# Shaping a nanobody against thiamin biosynthesis protein S

The surface this nanobody covers on thiamin biosynthesis protein S, from Florideophyceae, consists mostly of strands near the start of the chain, bordered by loops and part of a helix.

Target sequence: MTDQYLVIQINGKPFCCESSMSIEELLSYLNISIELNLIEYNREILSSSQLHHTFIKSNDQLEIITVVGGG

Starting nanobody: QVQLQESGGGLVQPGSSLRLSCAASGFTFSNSIMHWVRQAPGKGPEWVSSISSTGGTANYATSVKGRFSISRDNPSKTLYLQMNSLRPEDSAVYYCARTDPGMFIEELINEKYRGQGTQVTVSS

At the outset, the binder's CDR3 loop lies along the target strand from Lys13 to Cys17. CDR1 rests against target Tyr5, Leu6 and Cys16, while CDR2 hydrogen-bonds to target Asp3. Numbering is sequential along each chain and follows no antibody scheme.

Each step makes one or more substitutions in the running best, the top nanobody so far. All structures and changes in binding are computed, not measured.

## CDR2 and the middle of CDR3

Does S52R help or hurt predicted binding?

It hurts, so the starting design stays. Binder Ser52 sits against target Asp3 and hydrogen-bonds to it. Arginine might seem a natural partner for that acid, but the variant cannot be placed reliably on the target. The long side chain may not fit where a small hydroxyl does.

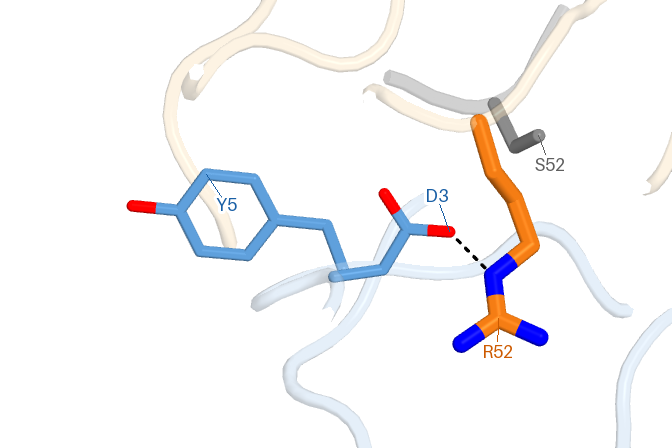
S52R is shown near target Asp3 and Tyr5, with the old side chain gray, the new one orange and target residues blue. In every panel, a dashed line is a polar contact in that particular model; some don't hold up in repeat predictions, and the text doesn't count them.

Is the F104A variant expected to lose or gain affinity?

It loses a great deal of predicted affinity and is dropped. Binder Phe104 nestles against target Ile10, Lys13 and Phe15, and with alanine no dependable binding arrangement emerges. Removing the ring probably leaves this largely nonpolar patch uncovered.

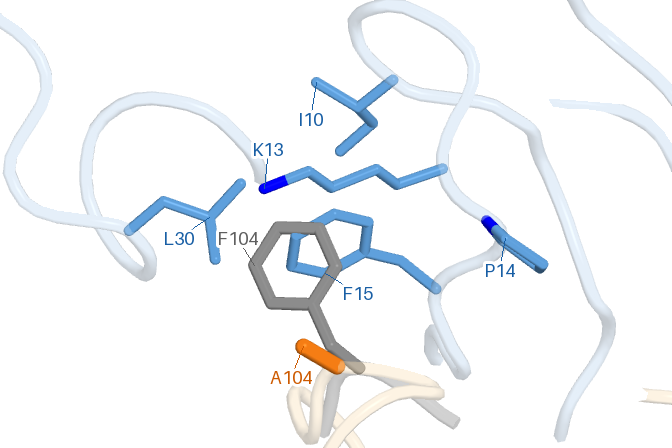
F104A is shown with target Ile10, Lys13, Pro14, Phe15 and Leu30.

After N31I, S52I, T57I and F104L, is the binder predicted to attach better?

No, it is predicted to attach far less well, and none is kept. Binder Asn31 and Thr57 only graze the target, whereas Ser52 bonds to target Asp3 and Phe104 covers the nonpolar patch. The variant's position is uncertain, and this step cannot separate the four effects.

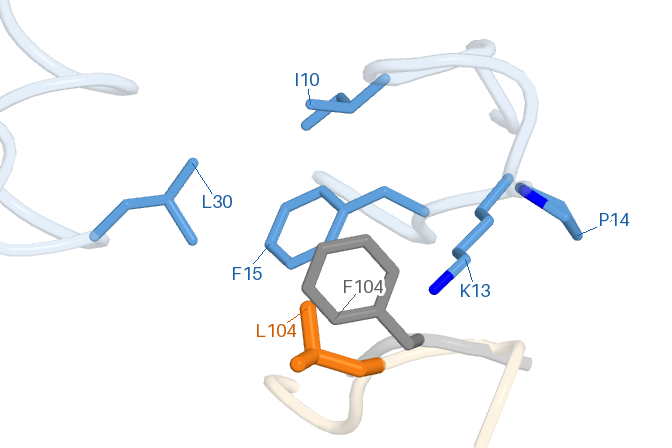
F104L is shown among target Ile10, Lys13, Phe15 and Leu30.

Is G102P likely to strengthen modelled binding?

Yes, the prediction improves, and this becomes the running best. Binder Gly102 makes backbone hydrogen bonds to target Cys16 and Tyr29. Proline, which has no backbone NH, gives up the first, keeps the second and lays its ring against target Phe15, Cys17 and Tyr29. Binder His35 and Pro101 also gain contact with target Cys16, while Pro101 leaves target Glu18. Added packing and a stiffer loop plausibly outweigh the lost bond.

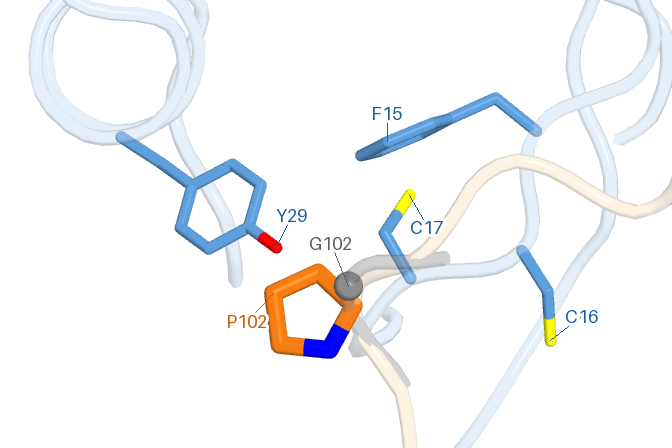
G102P is shown with target Phe15, Cys16, Cys17 and Tyr29.

## CDR1 and CDR3 along the target's strands

Is I33M predicted to be beneficial, detrimental or neutral?

Neutral, so isoleucine stays. In CDR1, binder Ile33 touches target Tyr5, Leu6 and Cys16. Methionine keeps the first two and trades Cys16 for Val7, while binder His35 also loses target Cys16. One set of hydrophobic contacts seems about as good as the other.

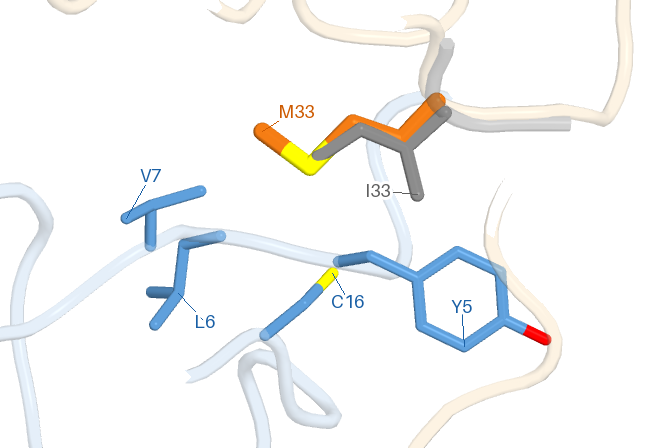
I33M is shown beside target Tyr5, Leu6, Val7 and Cys16.

Do T99F, P101I, M103Y and I105D together help or hurt?

They hurt predicted binding badly and are discarded. Binder Thr99 and Pro101 touch target Cys16, while Met103 and Ile105 pair their backbones with target Cys16 and Pro14 respectively. The variant yields no trustworthy complex. Putting a charge where Ile105 meets target Val7 and Pro14 could be costly, but so could the added bulk elsewhere.

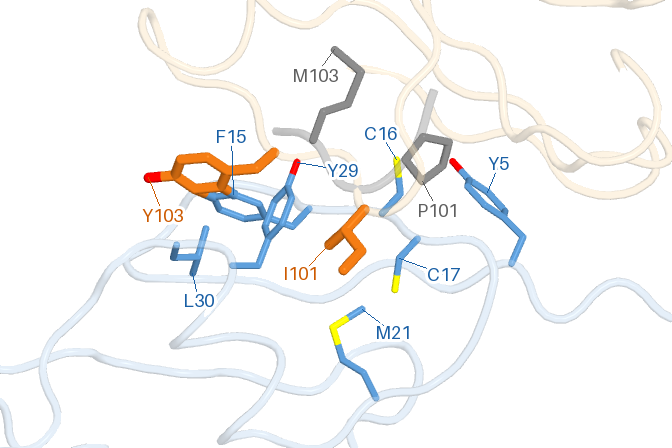
P101I and M103Y are shown near target Tyr5, Phe15, Cys16, Cys17 and Tyr29.

Does F104L alone lose or gain predicted affinity relative to the running best?

It loses heavily in the prediction, so phenylalanine stays. No clear binding arrangement replaces the one in which binder Phe104 meets target Ile10, Lys13 and Phe15. Leucine is hydrophobic too, which suggests that this patch needs the breadth or flatness of an aromatic ring.

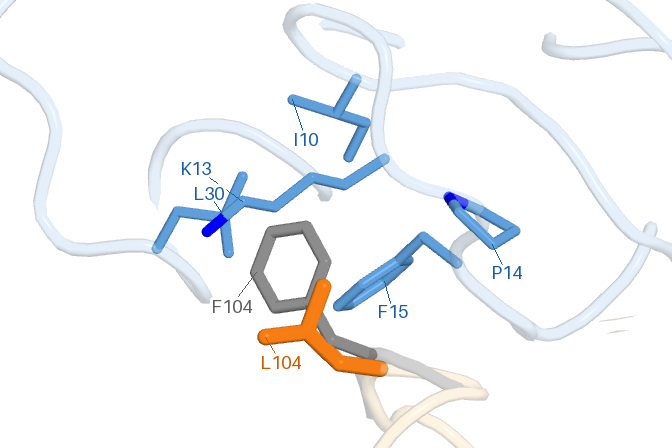
F104L is shown with target Ile10, Lys13, Pro14, Phe15 and Leu30.

With H35I, is the binder expected to attach better than before?

No, it is modelled to attach less well, and histidine stays. Binder His35 touches target Cys16, whereas isoleucine meets target Tyr5 and the nanobody shifts. Binder Ser50 also reaches Tyr5, but Ile33 loses target Leu6 and Cys16, and framework Trp47 loses target Pro14. The cost seems to lie in unsettling the neighbors.

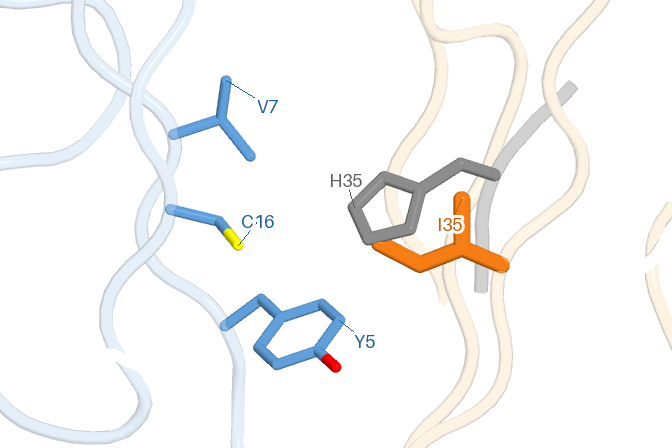
H35I is shown near target Tyr5, Val7 and Cys16.

## Contacts across the three loops

Are I33T, N59Y, P102S and F104N likely to strengthen binding?

No, they are predicted to weaken it greatly, and all are dropped. They replace three nonpolar binder side chains that rest on the target, along with binder Asn59, which hydrogen-bonds to target Ser58. Where the variant sits is unclear. Losing the ring at binder position 104 is a plausible cause, though it is not isolated here.

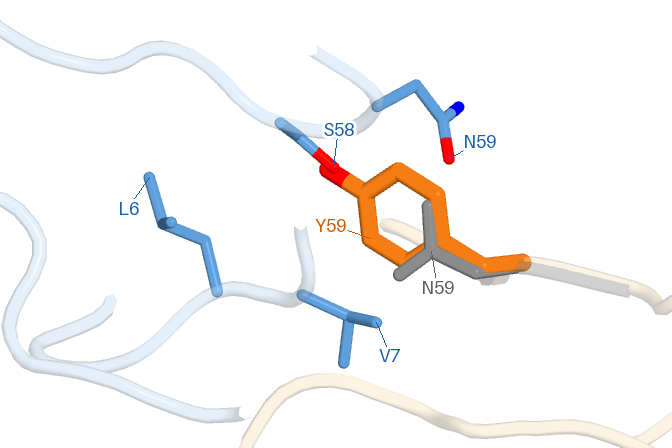
N59Y, with the variant laid onto the earlier design's pose, is shown near target Leu6, Val7, Ser58 and Asn59.

Is the combination of I33Q, S50A, S53Y and E106Q beneficial, detrimental or neutral?

Detrimental, by prediction, so it is not kept. Binder Gln33 holds target Tyr5 but loses Leu6 and Cys16, and Ala50 has no lasting contact where serine brushed target Val7. Binder Tyr53 leans on target Asp3 without serine's hydrogen bond, and Gln106 gives up glutamate's salt bridge to target Lys13. Binder Asn59 also loses its bond to target Ser58. Several losses may be adding up.

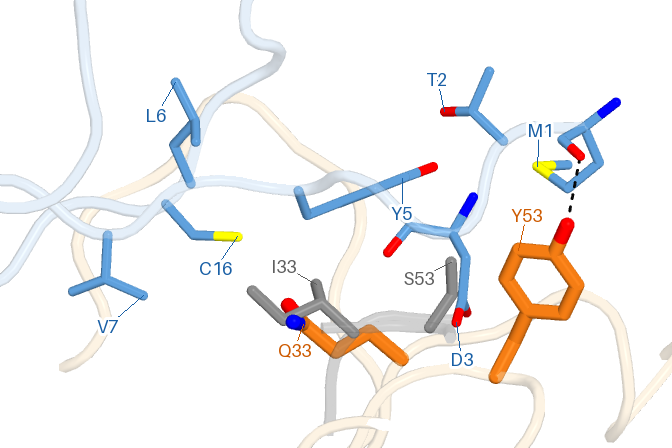
I33Q and S53Y are shown with target Asp3, Tyr5, Leu6, Val7 and Cys16.

Does I33K help or hurt?

It hurts computed binding and is set aside. Binder Ile33 fits against target Tyr5, Leu6 and Cys16, but lysine only skims Tyr5. The nanobody moves, separating its His35 from target Cys16 and its Trp47 from target Pro14, and breaking the hydrogen bond from its Ser52 to target Asp3. A charge appears ill suited to this nonpolar spot.

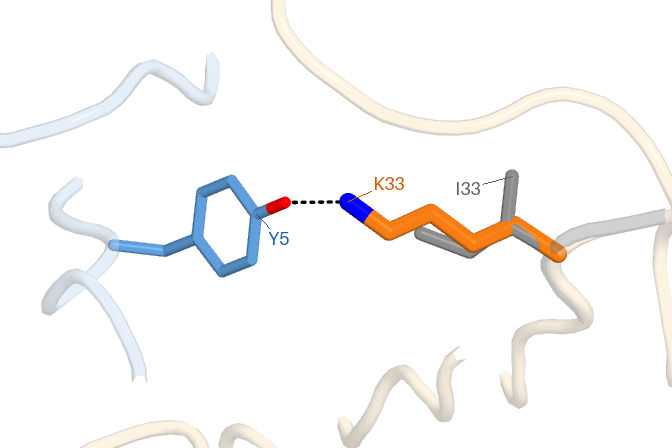
I33K is shown beside target Tyr5, with the old binder laid onto the new pose.

Does a variant with N31I, T54R, P101I and F104I lose or gain affinity?

Its predicted affinity falls sharply, leaving the running best unchanged. Binder Asn31 is peripheral, but Thr54 bonds to target Asp3 through both backbone and side chain, Pro101 meets target Tyr5 and Cys16, and Phe104 supplies the aromatic ring. With four substitutions and no reliable structure, the blame cannot be divided.

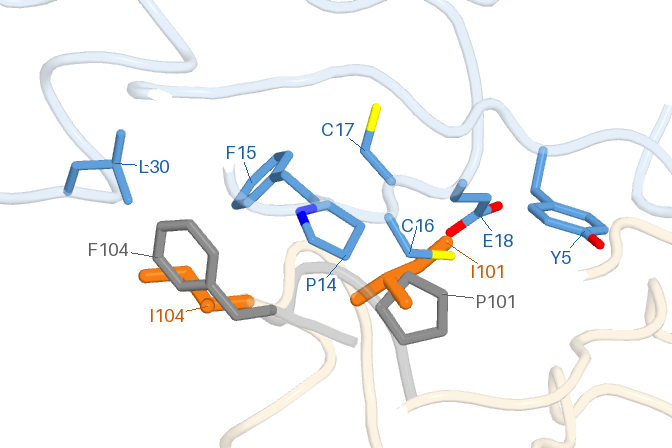
F104I and P101I are shown near target Tyr5, Pro14, Phe15, Cys16 and Leu30.

## The CDR3 backbone and its neighbors

After P102V, does the modelled binder attach better?

No, it is predicted to attach far less well, so proline stays. Valine keeps proline's contacts with target Phe15, Cys17 and Tyr29 and adds Glu18. Binder Ile105 gains target Phe15, while binder Pro101 loses target Cys16. These contacts do not explain so large a drop; proline's restraint on the backbone may be what is missing.

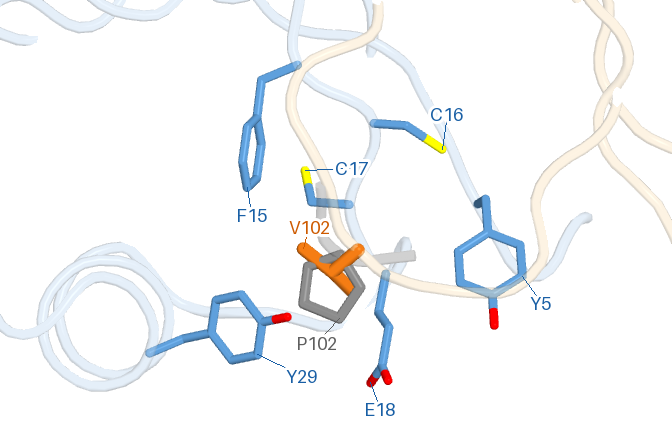
P102V is shown with target Phe15, Cys16, Cys17, Glu18 and Tyr29.

Are I33L, M103G, F104W and I105L likely to strengthen binding?

No, the prediction is about neutral, and the running best stands. Binder Trp104 covers the same target residues as phenylalanine, and Gly103 keeps the backbone bond to target Cys16. Binder Leu105 adds contact with that cysteine, Leu33 retains only that contact, and His35 and Thr99 lose it. Binder Asn59 gains target Val7. Gains and losses may cancel, and tryptophan appears tolerated in this company.

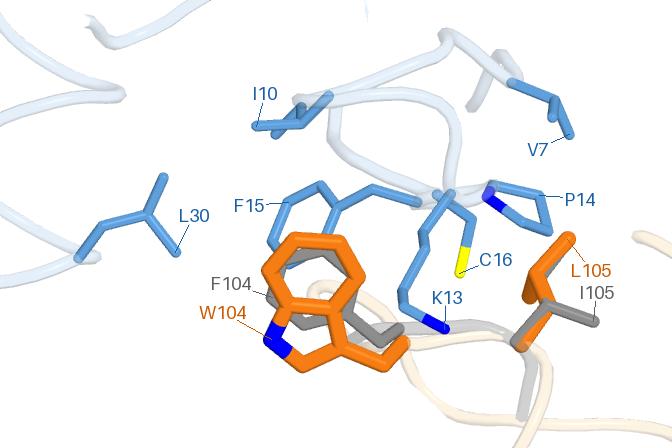
F104W and I105L are shown with target Val7, Ile10, Lys13, Pro14, Phe15 and Cys16.

Which describes P102F: beneficial, detrimental or neutral?

Detrimental to predicted binding, so proline again stays. Phenylalanine reaches target Glu18 and Met21 as well as proline's partners, and swaps the backbone bond to target Tyr29 for one to Cys16. However, binder His35 and Pro101 lose target Cys16, and binder Ile105 loses target Val7. A wider reach at one position seems to cost fit elsewhere.

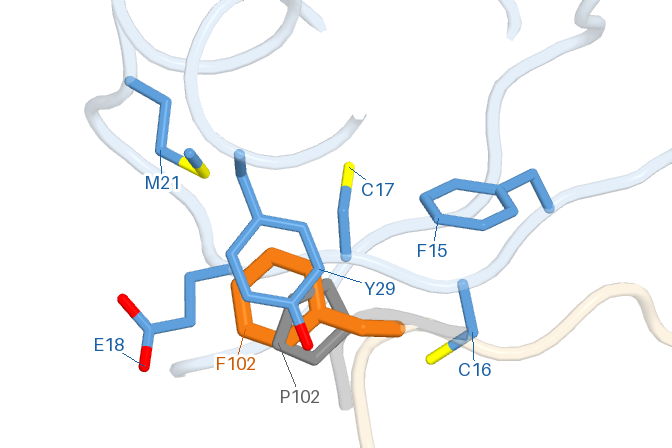
P102F is shown among target Phe15, Cys16, Cys17, Glu18, Met21 and Tyr29.

Does M103A help or hurt?

It helps predicted binding and joins G102P in the running best. Binder residue 103 bonds to target Cys16 through its backbone, which alanine does just as methionine did. Binder Glu106 also gains contact with target Pro14. The contacts change little, but shedding a long, flexible side chain may let the loop settle more easily.

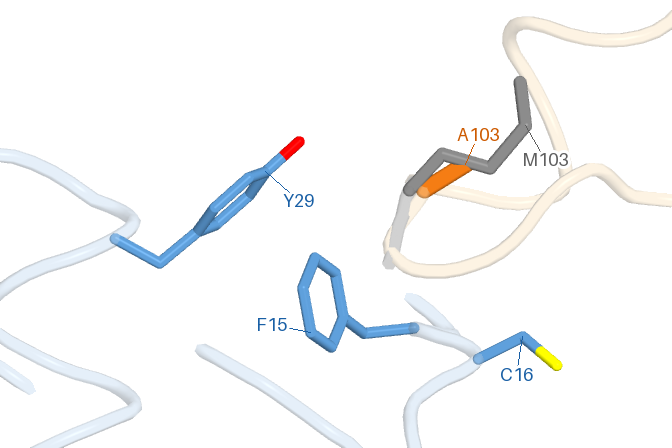
M103A is shown near target Phe15, Cys16 and Tyr29.

With S52Y, S53R, P102D and A103W, is affinity lost or gained?

Much of the predicted affinity is lost, and none of the four is kept. Bulky residues replace two binder serines near target Asp3, a charge replaces the proline against target Phe15 and Tyr29, and tryptophan replaces the alanine paired with target Cys16. No convincing complex results. Crowding and lost loop shape are both possible causes.

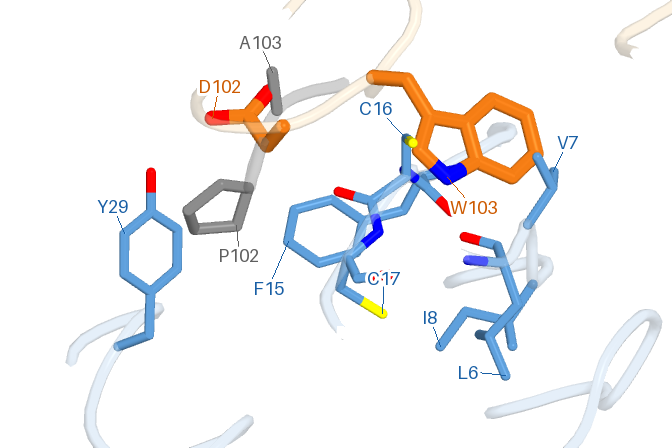
P102D and A103W, with the variant laid onto the earlier design's pose, are shown near target Phe15, Cys16, Cys17 and Tyr29.

Are I33M, S53G, F104W and I105L likely to strengthen binding?

Yes, binding is predicted to improve, and all four are kept. Binder Met33 touches target Tyr5, Leu6 and Val7, where isoleucine in the running best meets Tyr5 and Cys16. Binder Gly53 makes a backbone hydrogen bond to target Asp3, which serine by now only grazes. Binder Trp104 keeps target Ile10, Lys13 and Phe15 but not Leu30, and Leu105 preserves isoleucine's contacts.

Meanwhile binder His35 loses target Cys16, Glu106 loses target Pro14, and Pro102 loses its hydrogen bond to target Tyr29. The new bond to Asp3 may contribute to the gain, but no variant isolates S53G, so the credit belongs to the group.

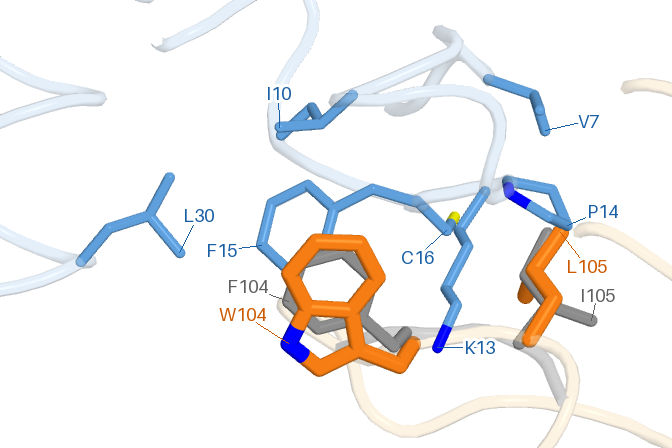
F104W and I105L are shown against target Val7, Ile10, Lys13, Pro14, Phe15 and Cys16.

## The whole interface

The best design overall carries I33M, S53G, G102P, M103A, F104W and I105L. It is predicted to bind far better than the start, with moderate confidence in the modelled interface.

Final nanobody: QVQLQESGGGLVQPGSSLRLSCAASGFTFSNSMMHWVRQAPGKGPEWVSSISGTGGTANYATSVKGRFSISRDNPSKTLYLQMNSLRPEDSAVYYCARTDPPAWLEELINEKYRGQGTQVTVSS

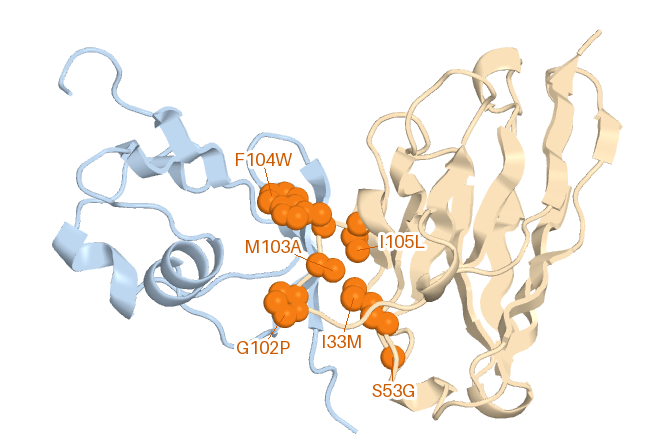
The final complex is shown with the target pale blue, the binder pale orange and the side chains that differ from the start as orange spheres.

What does this target want from a binder?

The predictions favor a CDR3 whose backbone pairs with target Cys16 and Pro14 through binder positions 103 and 105. Along that loop they favor proline at 102, a small residue such as alanine at 103, phenylalanine or tryptophan at 104, and isoleucine or leucine at 105. The better designs also keep binder Glu106, which can pair with target Lys13.

Outside CDR3, they favor a hydrophobic side chain at binder position 33, histidine over isoleucine at 35, and small residues at 52 to 54 that can hydrogen-bond to target Asp3. They disfavor arginine at binder position 52, lysine at 33, valine or phenylalanine at 102 and, most consistently, losing the aromatic ring at 104.